# Designing a nanobody against SdpR

SdpR is a bacterial transcriptional repressor. The site considered here spans helices, strands and loops, and mixes basic side chains with polar, acidic and hydrophobic patches.

Target sequence: MAMKSANPTYDVYTAIADPTRRALLLRLSHEGERNVSELLEPFSISQPAVSKHLRILREAGLVRSRKKGRVRLYAVEASKLQEVHDWVSHFEKYWDDKLGALGEYLDKQKNSKRKT

Starting nanobody: QVKLEESGGGSVQAGGSLRLSCAASGHTDGVLSMGWFRQVPGKEREGVARIYIYNGRTWYADSVRDRFTISQDNAKNTVYLQMNSLKLEDTAIYYCTLILQVDDDSDDVEYVWGQGTQVTVSS

In silico complex, binder last:
Amino acid sequence: MAMKSANPTYDVYTAIADPTRRALLLRLSHEGERNVSELLEPFSISQPAVSKHLRILREAGLVRSRKKGRVRLYAVEASKLQEVHDWVSHFEKYWDDKLGALGEYLDKQKNSKRKT
Amino acid sequence: QVKLEESGGGSVQAGGSLRLSCAASGHTDGVLSMGWFRQVPGKEREGVARIYIYNGRTWYADSVRDRFTISQDNAKNTVYLQMNSLKLEDTAIYYCTLILQVDDDSDDVEYVWGQGTQVTVSS
Repeated sequence: MAMKSANPTYDVYTAIADPTRRALLLRLSHEGERNVSELLEPFSISQPAVSKHLRILREAGLVRSRKKGRVRLYAVEASKLQEVHDWVSHFEKYWDDKLGALGEYLDKQKNSKRKT
Repeated sequence: QVKLEESGGGSVQAGGSLRLSCAASGHTDGVLSMGWFRQVPGKEREGVARIYIYNGRTWYADSVRDRFTISQDNAKNTVYLQMNSLKLEDTAIYYCTLILQVDDDSDDVEYVWGQGTQVTVSS
């Protein structure tokens, strides 16, 4: 058990199990701060899924928000992902050199933050 | 309450241009973005172009990129869609849309839709 005990509203591992939530984290990491309207699919008018995913990520401590005027902006908060990295790192001995190099690359992304 | 007033549109020959406008009035403090969807009868609505009020970023569907330009009048909550090099496939009903933040503590948004403006491109 590398992480905190289960919590019904948030847990890093539960939060990143969903591929959409992983994609949202990567998008925020690559693009910087975004509001919810920028995270909607361009061809879709459904917003409940994105709002639910952001709430789960926020409750797990993987995104943070701030107000700029009346607009709420979301950014990745990667500090808890270090716990996931530490846990995964125990398994590096089962990987070839190319996977080890990928693990080093992920470590160097420094908390999965991106400046815009 | 927010109201949308749409104008522009009409008929034009292929290769021509049209300019749509959409003015938001009323309680506009929570506006996050404005833009257009379009619908060909019998098909699903598709996004065309959008401008995000907060930072001025724009988005365009691939089918209109480099031909359409969305812009904003900073002082009046009006957006414009300049449609150049129009093609037969651009014929559709164009709906101005506005996205509102429901409240400061929620991730929820609300769409406001205009009544739609017919654009017809002929050969």

All structures and binding effects are computed rather than measured, with a model rating each interface. Each round mutates the template, meaning the best design so far. Numbering runs sequentially along each chain rather than following an antibody scheme.

## Round 1

Problem: What does Leu32Gln + Tyr111Lys, in CDR1 and CDR3, do to the starting design?

Solution: The pair is predicted to weaken binding. In the template, Leu32 rests against target Asn35 and Ser37, and Tyr111 against target Leu40 and Ile45. The variant cannot be placed reliably, so lost packing is only a plausible cause.

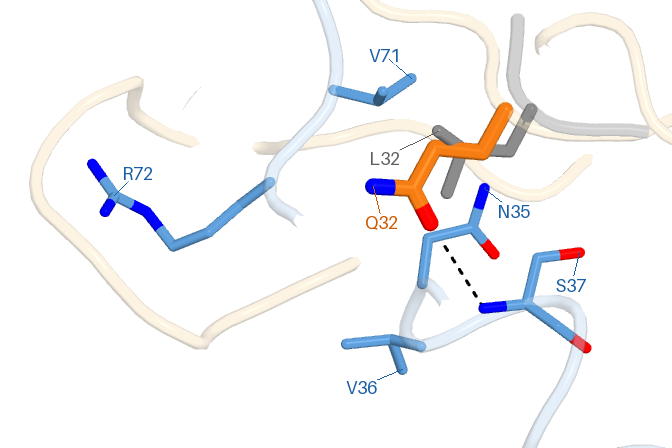
Leu32Gln near target Asn35, Ser37 and Val71, with the old side chain gray, the new one orange and target residues blue. In every panel, a dashed line is a polar contact in that particular model; the text goes by what most predictions agree on, which may be fewer bonds.

## Round 2

Problem: How does Gln101Ile, which puts a branched hydrophobic residue in CDR3, fare?

Solution: Predicted binding is about the same, so the template stays. Both side chains only graze the target around its Arg70. Elsewhere, binder Ser33 gains a hydrogen bond to target Ser37, while binder Asp104 loses contact with target Lys67, and binder Val109 with target Gln47.

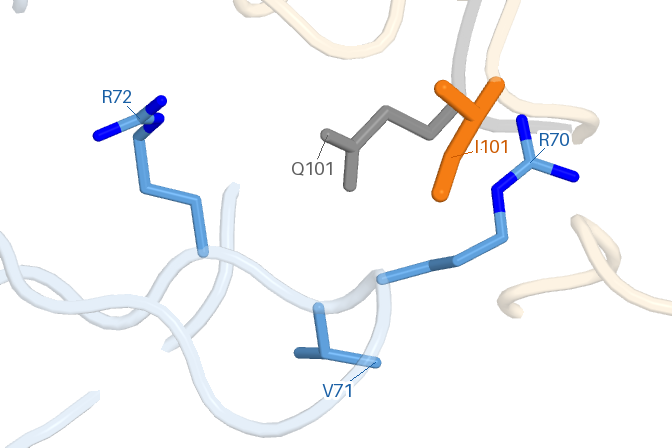
Gln101Ile beside target Arg70, Val71 and Arg72.

## Round 3

Problem: What follows when Asp104Ser removes a negative charge from CDR3?

Solution: The variant is level by the score and is not kept. Serine gives up the salt bridge to target Lys67 but retains the packing there and the backbone hydrogen bond to target Arg72. The charge therefore seems dispensable.

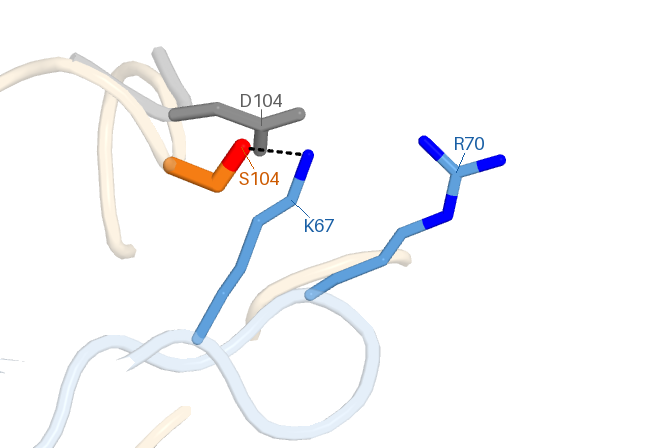
Asp104Ser with target Lys67 and Arg70.

## Round 4

Problem: How does Leu32Phe + Tyr54Phe, placing phenylalanine in CDR1 and CDR2, compare?

Solution: It is inferior by the score, with no dependable model of the complex. A ring may fit poorly where binder Leu32 meets target Asn35 and Ser37. Binder Tyr54, which lies against target Val71 and Leu73, also loses its hydroxyl, so either mutation could be responsible.

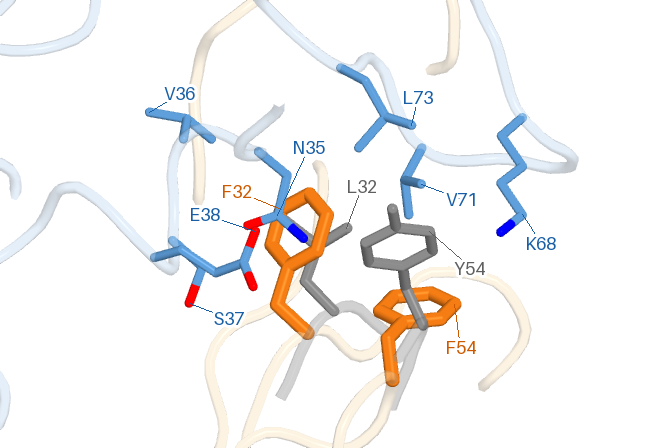
Leu32Phe + Tyr54Phe among target Asn35, Ser37, Val71 and Leu73.

## Round 5

Problem: What follows when Asp107Ser removes a different negative charge from CDR3?

Solution: This mutation is predicted to strengthen binding and enters the template. The aspartate forms a salt bridge with target Arg58 and contacts target Ser51 and Tyr74. Serine loses the bridge but keeps the other two partners, adding a hydrogen bond to the Ser51 backbone and packing against target Leu54. A small neutral residue may sit better against this helix.

Farther away, binder Ser33 and Tyr54 gain hydrogen bonds to target Ser37 and Lys68 respectively, and binder Arg57 loses its salt bridge to target Glu38.

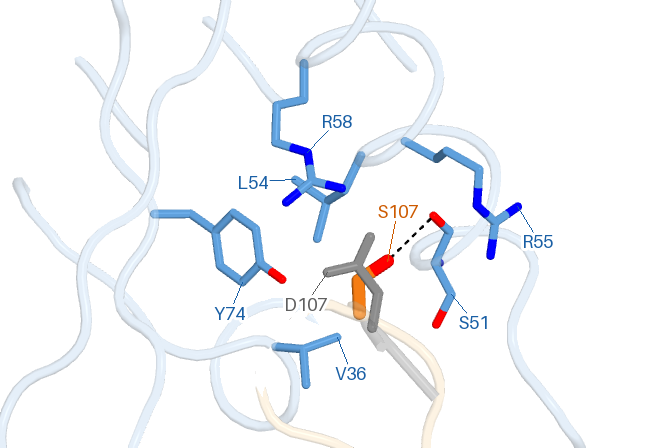
Asp107Ser with target Ser51, Leu54, Arg58 and Tyr74.

## Round 6

Problem: What is the effect of restricting the CDR3 backbone with Gln101Pro?

Solution: It is expected to hurt greatly. Binder Gln101 only brushes target Arg70 and Arg72, and the variant's placement is uncertain, so contacts do not explain the drop. Proline may distort the loop.

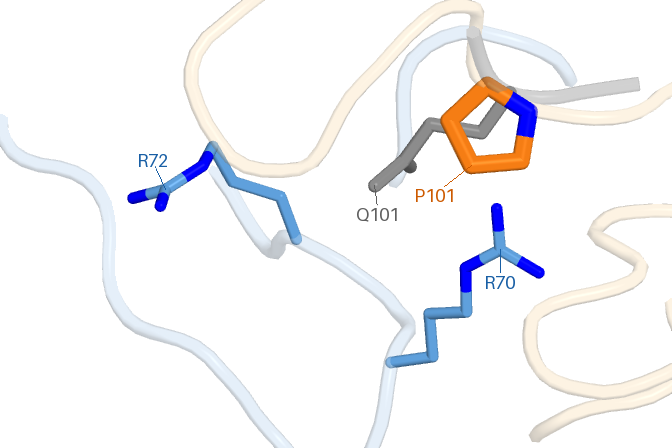
Gln101Pro near target Arg70 and Arg72.

## Round 7

Problem: Asp29Asn + Ser33Arg makes CDR1 more positive; how does the design respond?

Solution: The variant is far inferior by the score and has no reliable binding geometry. In the template, Asp29 lies against target Arg70 and Ser33 hydrogen-bonds to target Ser37. Removing an acid beside arginine, or crowding the serine's position, could account for the result.

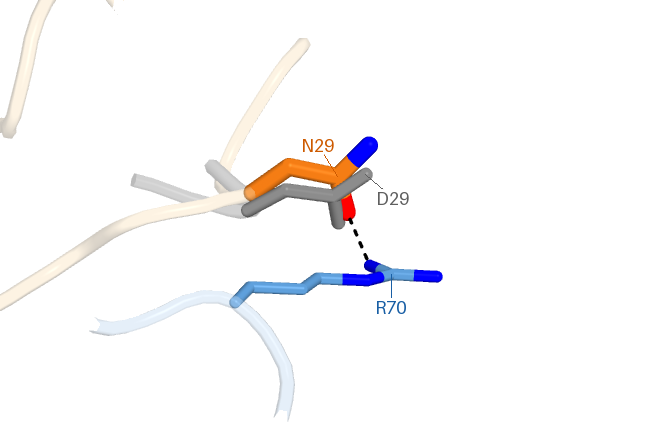
Asp29Asn beside target Arg70.

## Round 8

Problem: What comes of Tyr52Met + Tyr111Gln, which replaces rings in CDR2 and CDR3?

Solution: Weaker binding is predicted. Binder Met52 touches target Ser37 and Glu38, just as tyrosine does. Binder Tyr111 covers target Ser44, Ile45 and Ser46 and bonds to the Ser44 backbone, whereas glutamine turns to hydrogen-bond with target Gln47. Binder Trp59 also leaves target Phe43. Reduced coverage of this loop is a likely cause, though neither mutation is tested alone.

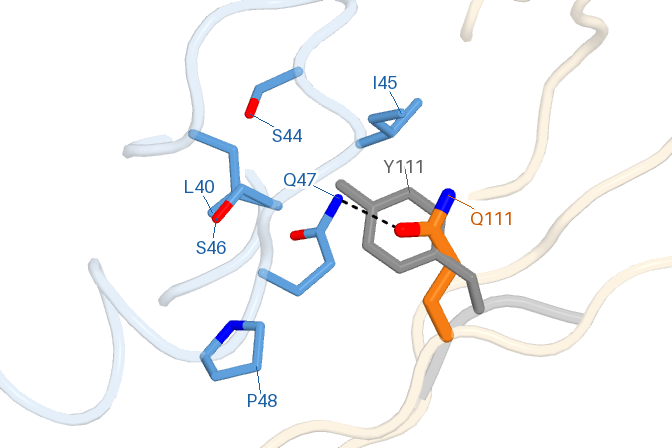
Tyr111Gln along target Ser44, Ile45, Ser46 and Gln47.

## Round 9

Problem: How does a flexible hydrophobic side chain in CDR3, Gln101Met, perform?

Solution: Methionine is expected to hurt, and the complex cannot be modelled with confidence. The glutamine's glancing contacts with target Arg70 and Arg72 offer no explanation. Since isoleucine is tolerated in the earlier template, hydrophobicity alone is an unlikely reason.

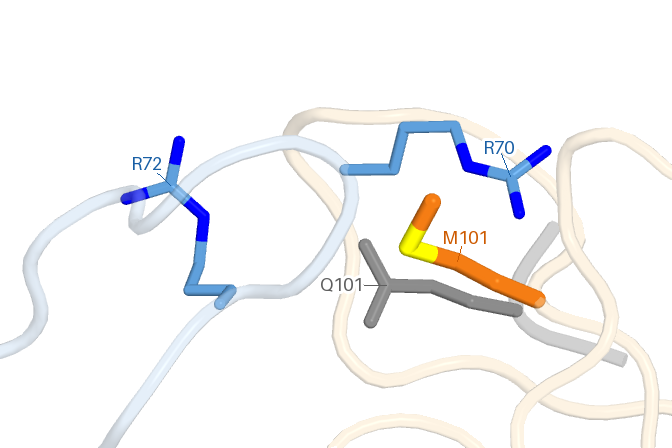
Gln101Met near target Arg70 and Arg72.

## Round 10

Problem: Where does Asp29Val + Tyr111Ser, in CDR1 and CDR3, leave the design?

Solution: The pair is predicted to weaken binding sharply, and no trustworthy placement emerges. Valine offers no charge to target Arg70, and serine is probably too small to cover target Ser44 through Ser46 as tyrosine does. Their effects cannot be separated.

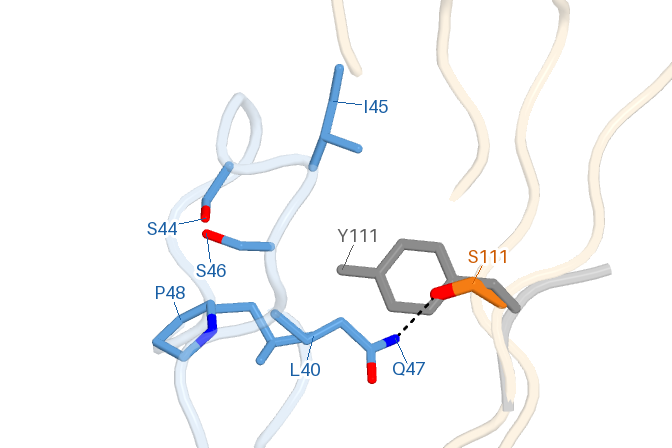
Tyr111Ser along target Ser44, Ile45 and Ser46.

## Round 11

Problem: What happens when Leu32Phe + Tyr111Lys combines a CDR1 ring with a CDR3 charge?

Solution: By the score, this variant is far inferior, and its position on the target is unresolved. Template Leu32 fits against target Asn35, Ser37 and Val71, and Tyr111 against the loop around target Ile45. The mutations may disturb both patches.

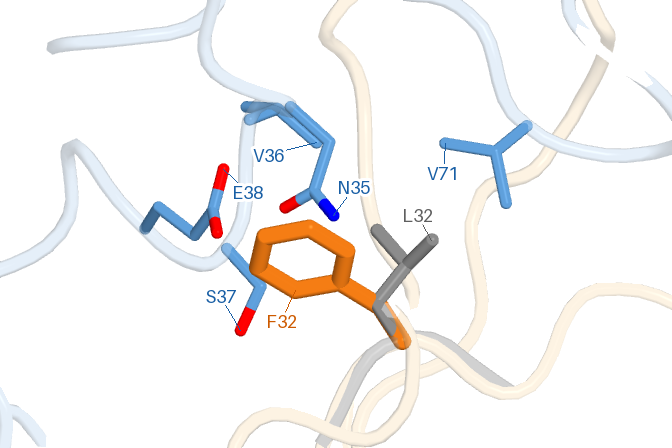
Leu32Phe, with the variant overlaid on the earlier design's pose, near target Asn35, Ser37 and Val71.

## Round 12

Problem: How does Tyr52Glu + Ser107Pro, an acid in CDR2 and a proline in CDR3, fare?

Solution: The pair is superior by the score and joins the template. Binder Glu52 keeps tyrosine's packing and adds hydrogen bonds to target Asn35 and Ser37, despite the like charge of target Glu38. Binder Pro107 gives up some of serine's hydrogen bonds but extends its packing to target Arg55, and may steady the loop. Among other shifts, binder Arg50 bonds to the backbone of target Ser37 as binder Ser33 lets go of that residue. Either mutation could supply the gain.

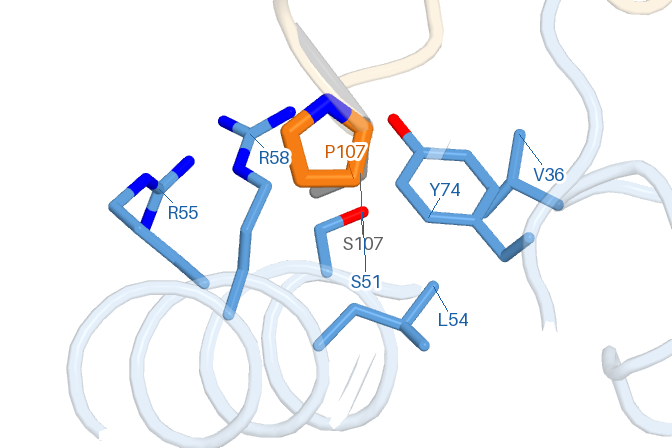
Ser107Pro with target Ser51, Leu54, Arg55 and Tyr74.

## Round 13

Problem: What does Asn55Arg, a longer and positive side chain in CDR2, bring?

Solution: Arginine is expected to help and is carried forward. The asparagine's hydrogen bond to target Glu38 gives way to a salt bridge and packing, and arginine also bonds to the backbone of target Glu33. Its reach and charge seem to outweigh repulsion from nearby target Arg34.

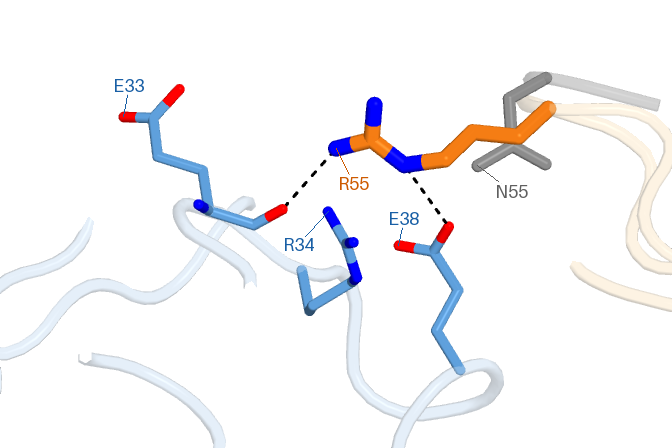
Asn55Arg with target Glu33, Arg34 and Glu38.

## Round 14

Problem: What is the result of Arg50Pro + Tyr54Gln, both in CDR2?

Solution: Much weaker binding is predicted. Binder Arg50 hydrogen-bonds to the backbone of target Ser37 and Pro42, while proline, which cannot donate such bonds, only touches target Phe43. Binder Gln54 lacks tyrosine's bond to target Lys68, and binder Ile99 leaves target Leu40. Losing the arginine's backbone grip is a plausible cause, but it is not isolated.

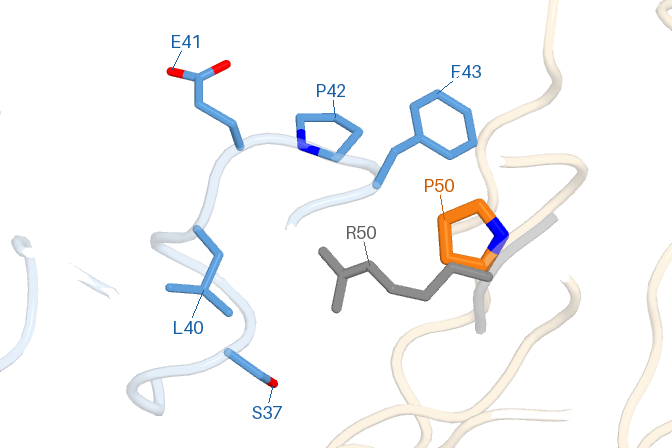
Arg50Pro near target Ser37, Pro42 and Phe43.

## Round 15

Problem: Glu52Tyr + Ile53Leu restores a CDR2 tyrosine and alters its neighbor; with what effect?

Solution: Little change is expected, and the template stands. Tyrosine loses the hydrogen bond to target Asn35 but relieves the charge conflict with target Glu38 and rests against target Ser37, perhaps an even trade. Neither residue at binder position 53 makes lasting target contact. This hints that proline drives the gain in round 12, without proving it.

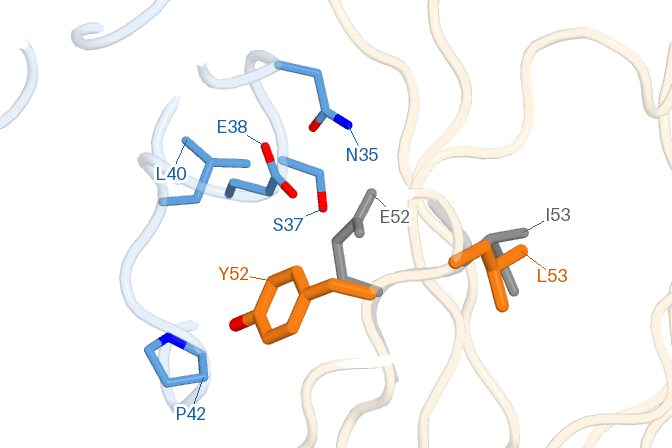
Glu52Tyr + Ile53Leu with target Asn35, Ser37 and Glu38.

## Round 16

Problem: How does Tyr54Ser + Leu100Val, shrinking side chains in CDR2 and CDR3, compare?

Solution: The pair is predicted to strengthen binding and is kept. Serine loses tyrosine's hydrogen bond to target Lys68 and only skims target Asn35 and Glu38, while binder position 100 has no stable target contact before or after. Binder Asp108 gains packing against target Gln47, but some packing disappears elsewhere. The contacts do not clearly explain the improvement.

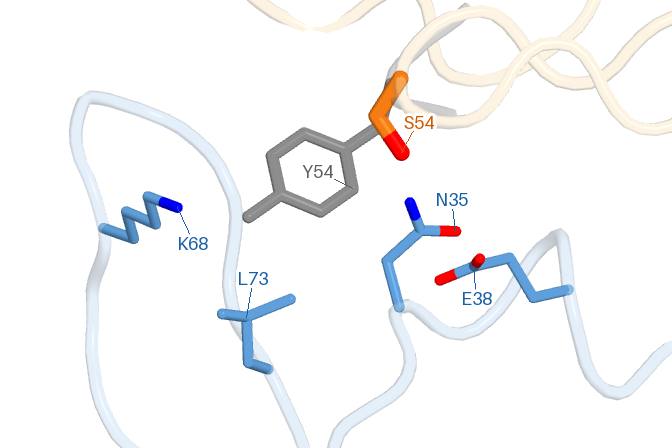
Tyr54Ser with target Asn35, Glu38, Lys68 and Leu73.

## What SdpR wants from a binder

The best design comes from round 16 and carries Tyr52Glu + Tyr54Ser + Asn55Arg + Leu100Val + Asp107Pro. It is far superior to the start by the score, and its interface is modelled with confidence.

Final nanobody: QVKLEESGGGSVQAGGSLRLSCAASGHTDGVLSMGWFRQVPGKEREGVARIEISRGRTWYADSVRDRFTISQDNAKNTVYLQMNSLKLEDTAIYYCTLIVQVDDDSPDVEYVWGQGTQVTVSS

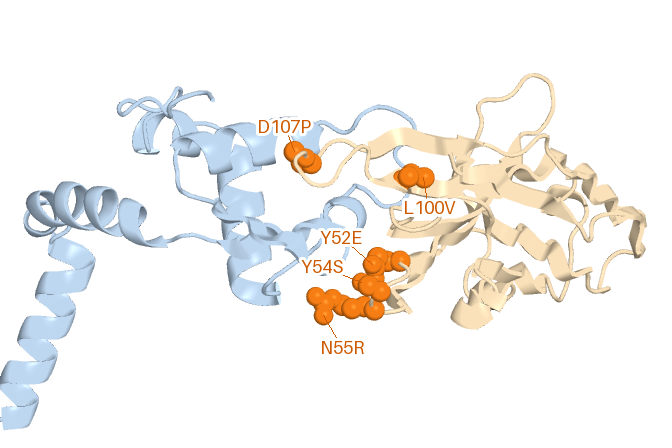
The final complex, with the target pale blue, the binder pale orange and side chains that differ from the start as orange spheres.

The predictions favor a compact neutral residue, serine or proline, at binder position 107, against target Ser51, Leu54 and Tyr74. They also favor arginine at binder position 55, reaching target Glu38 and the Glu33 backbone. Single mutations support Ser107 and Arg55 in the binder, whereas its Pro107, Glu52, Ser54 and Val100 arrive only in pairs.

The target loop from Pro42 to Ile45 appears to suit aromatic cover, supplied by binder Phe37, Trp59, Tyr111 and Trp113, with binder Arg50 donating hydrogen bonds to the target backbone. The models also favor keeping an acid at binder position 29 beside target Arg70, and leucine at position 32 against target Asn35, Ser37 and Val71. Every variant replacing binder Asp29, Leu32, Arg50 or Tyr111 fares worse, although each carries a second mutation.

The predictions argue against proline or methionine at binder position 101, where the final glutamine bonds to the backbone of target Arg70 and Arg72. They give little reason to guard every salt bridge: binder Asp104 is replaceable by serine, and position 107 does better without its charge.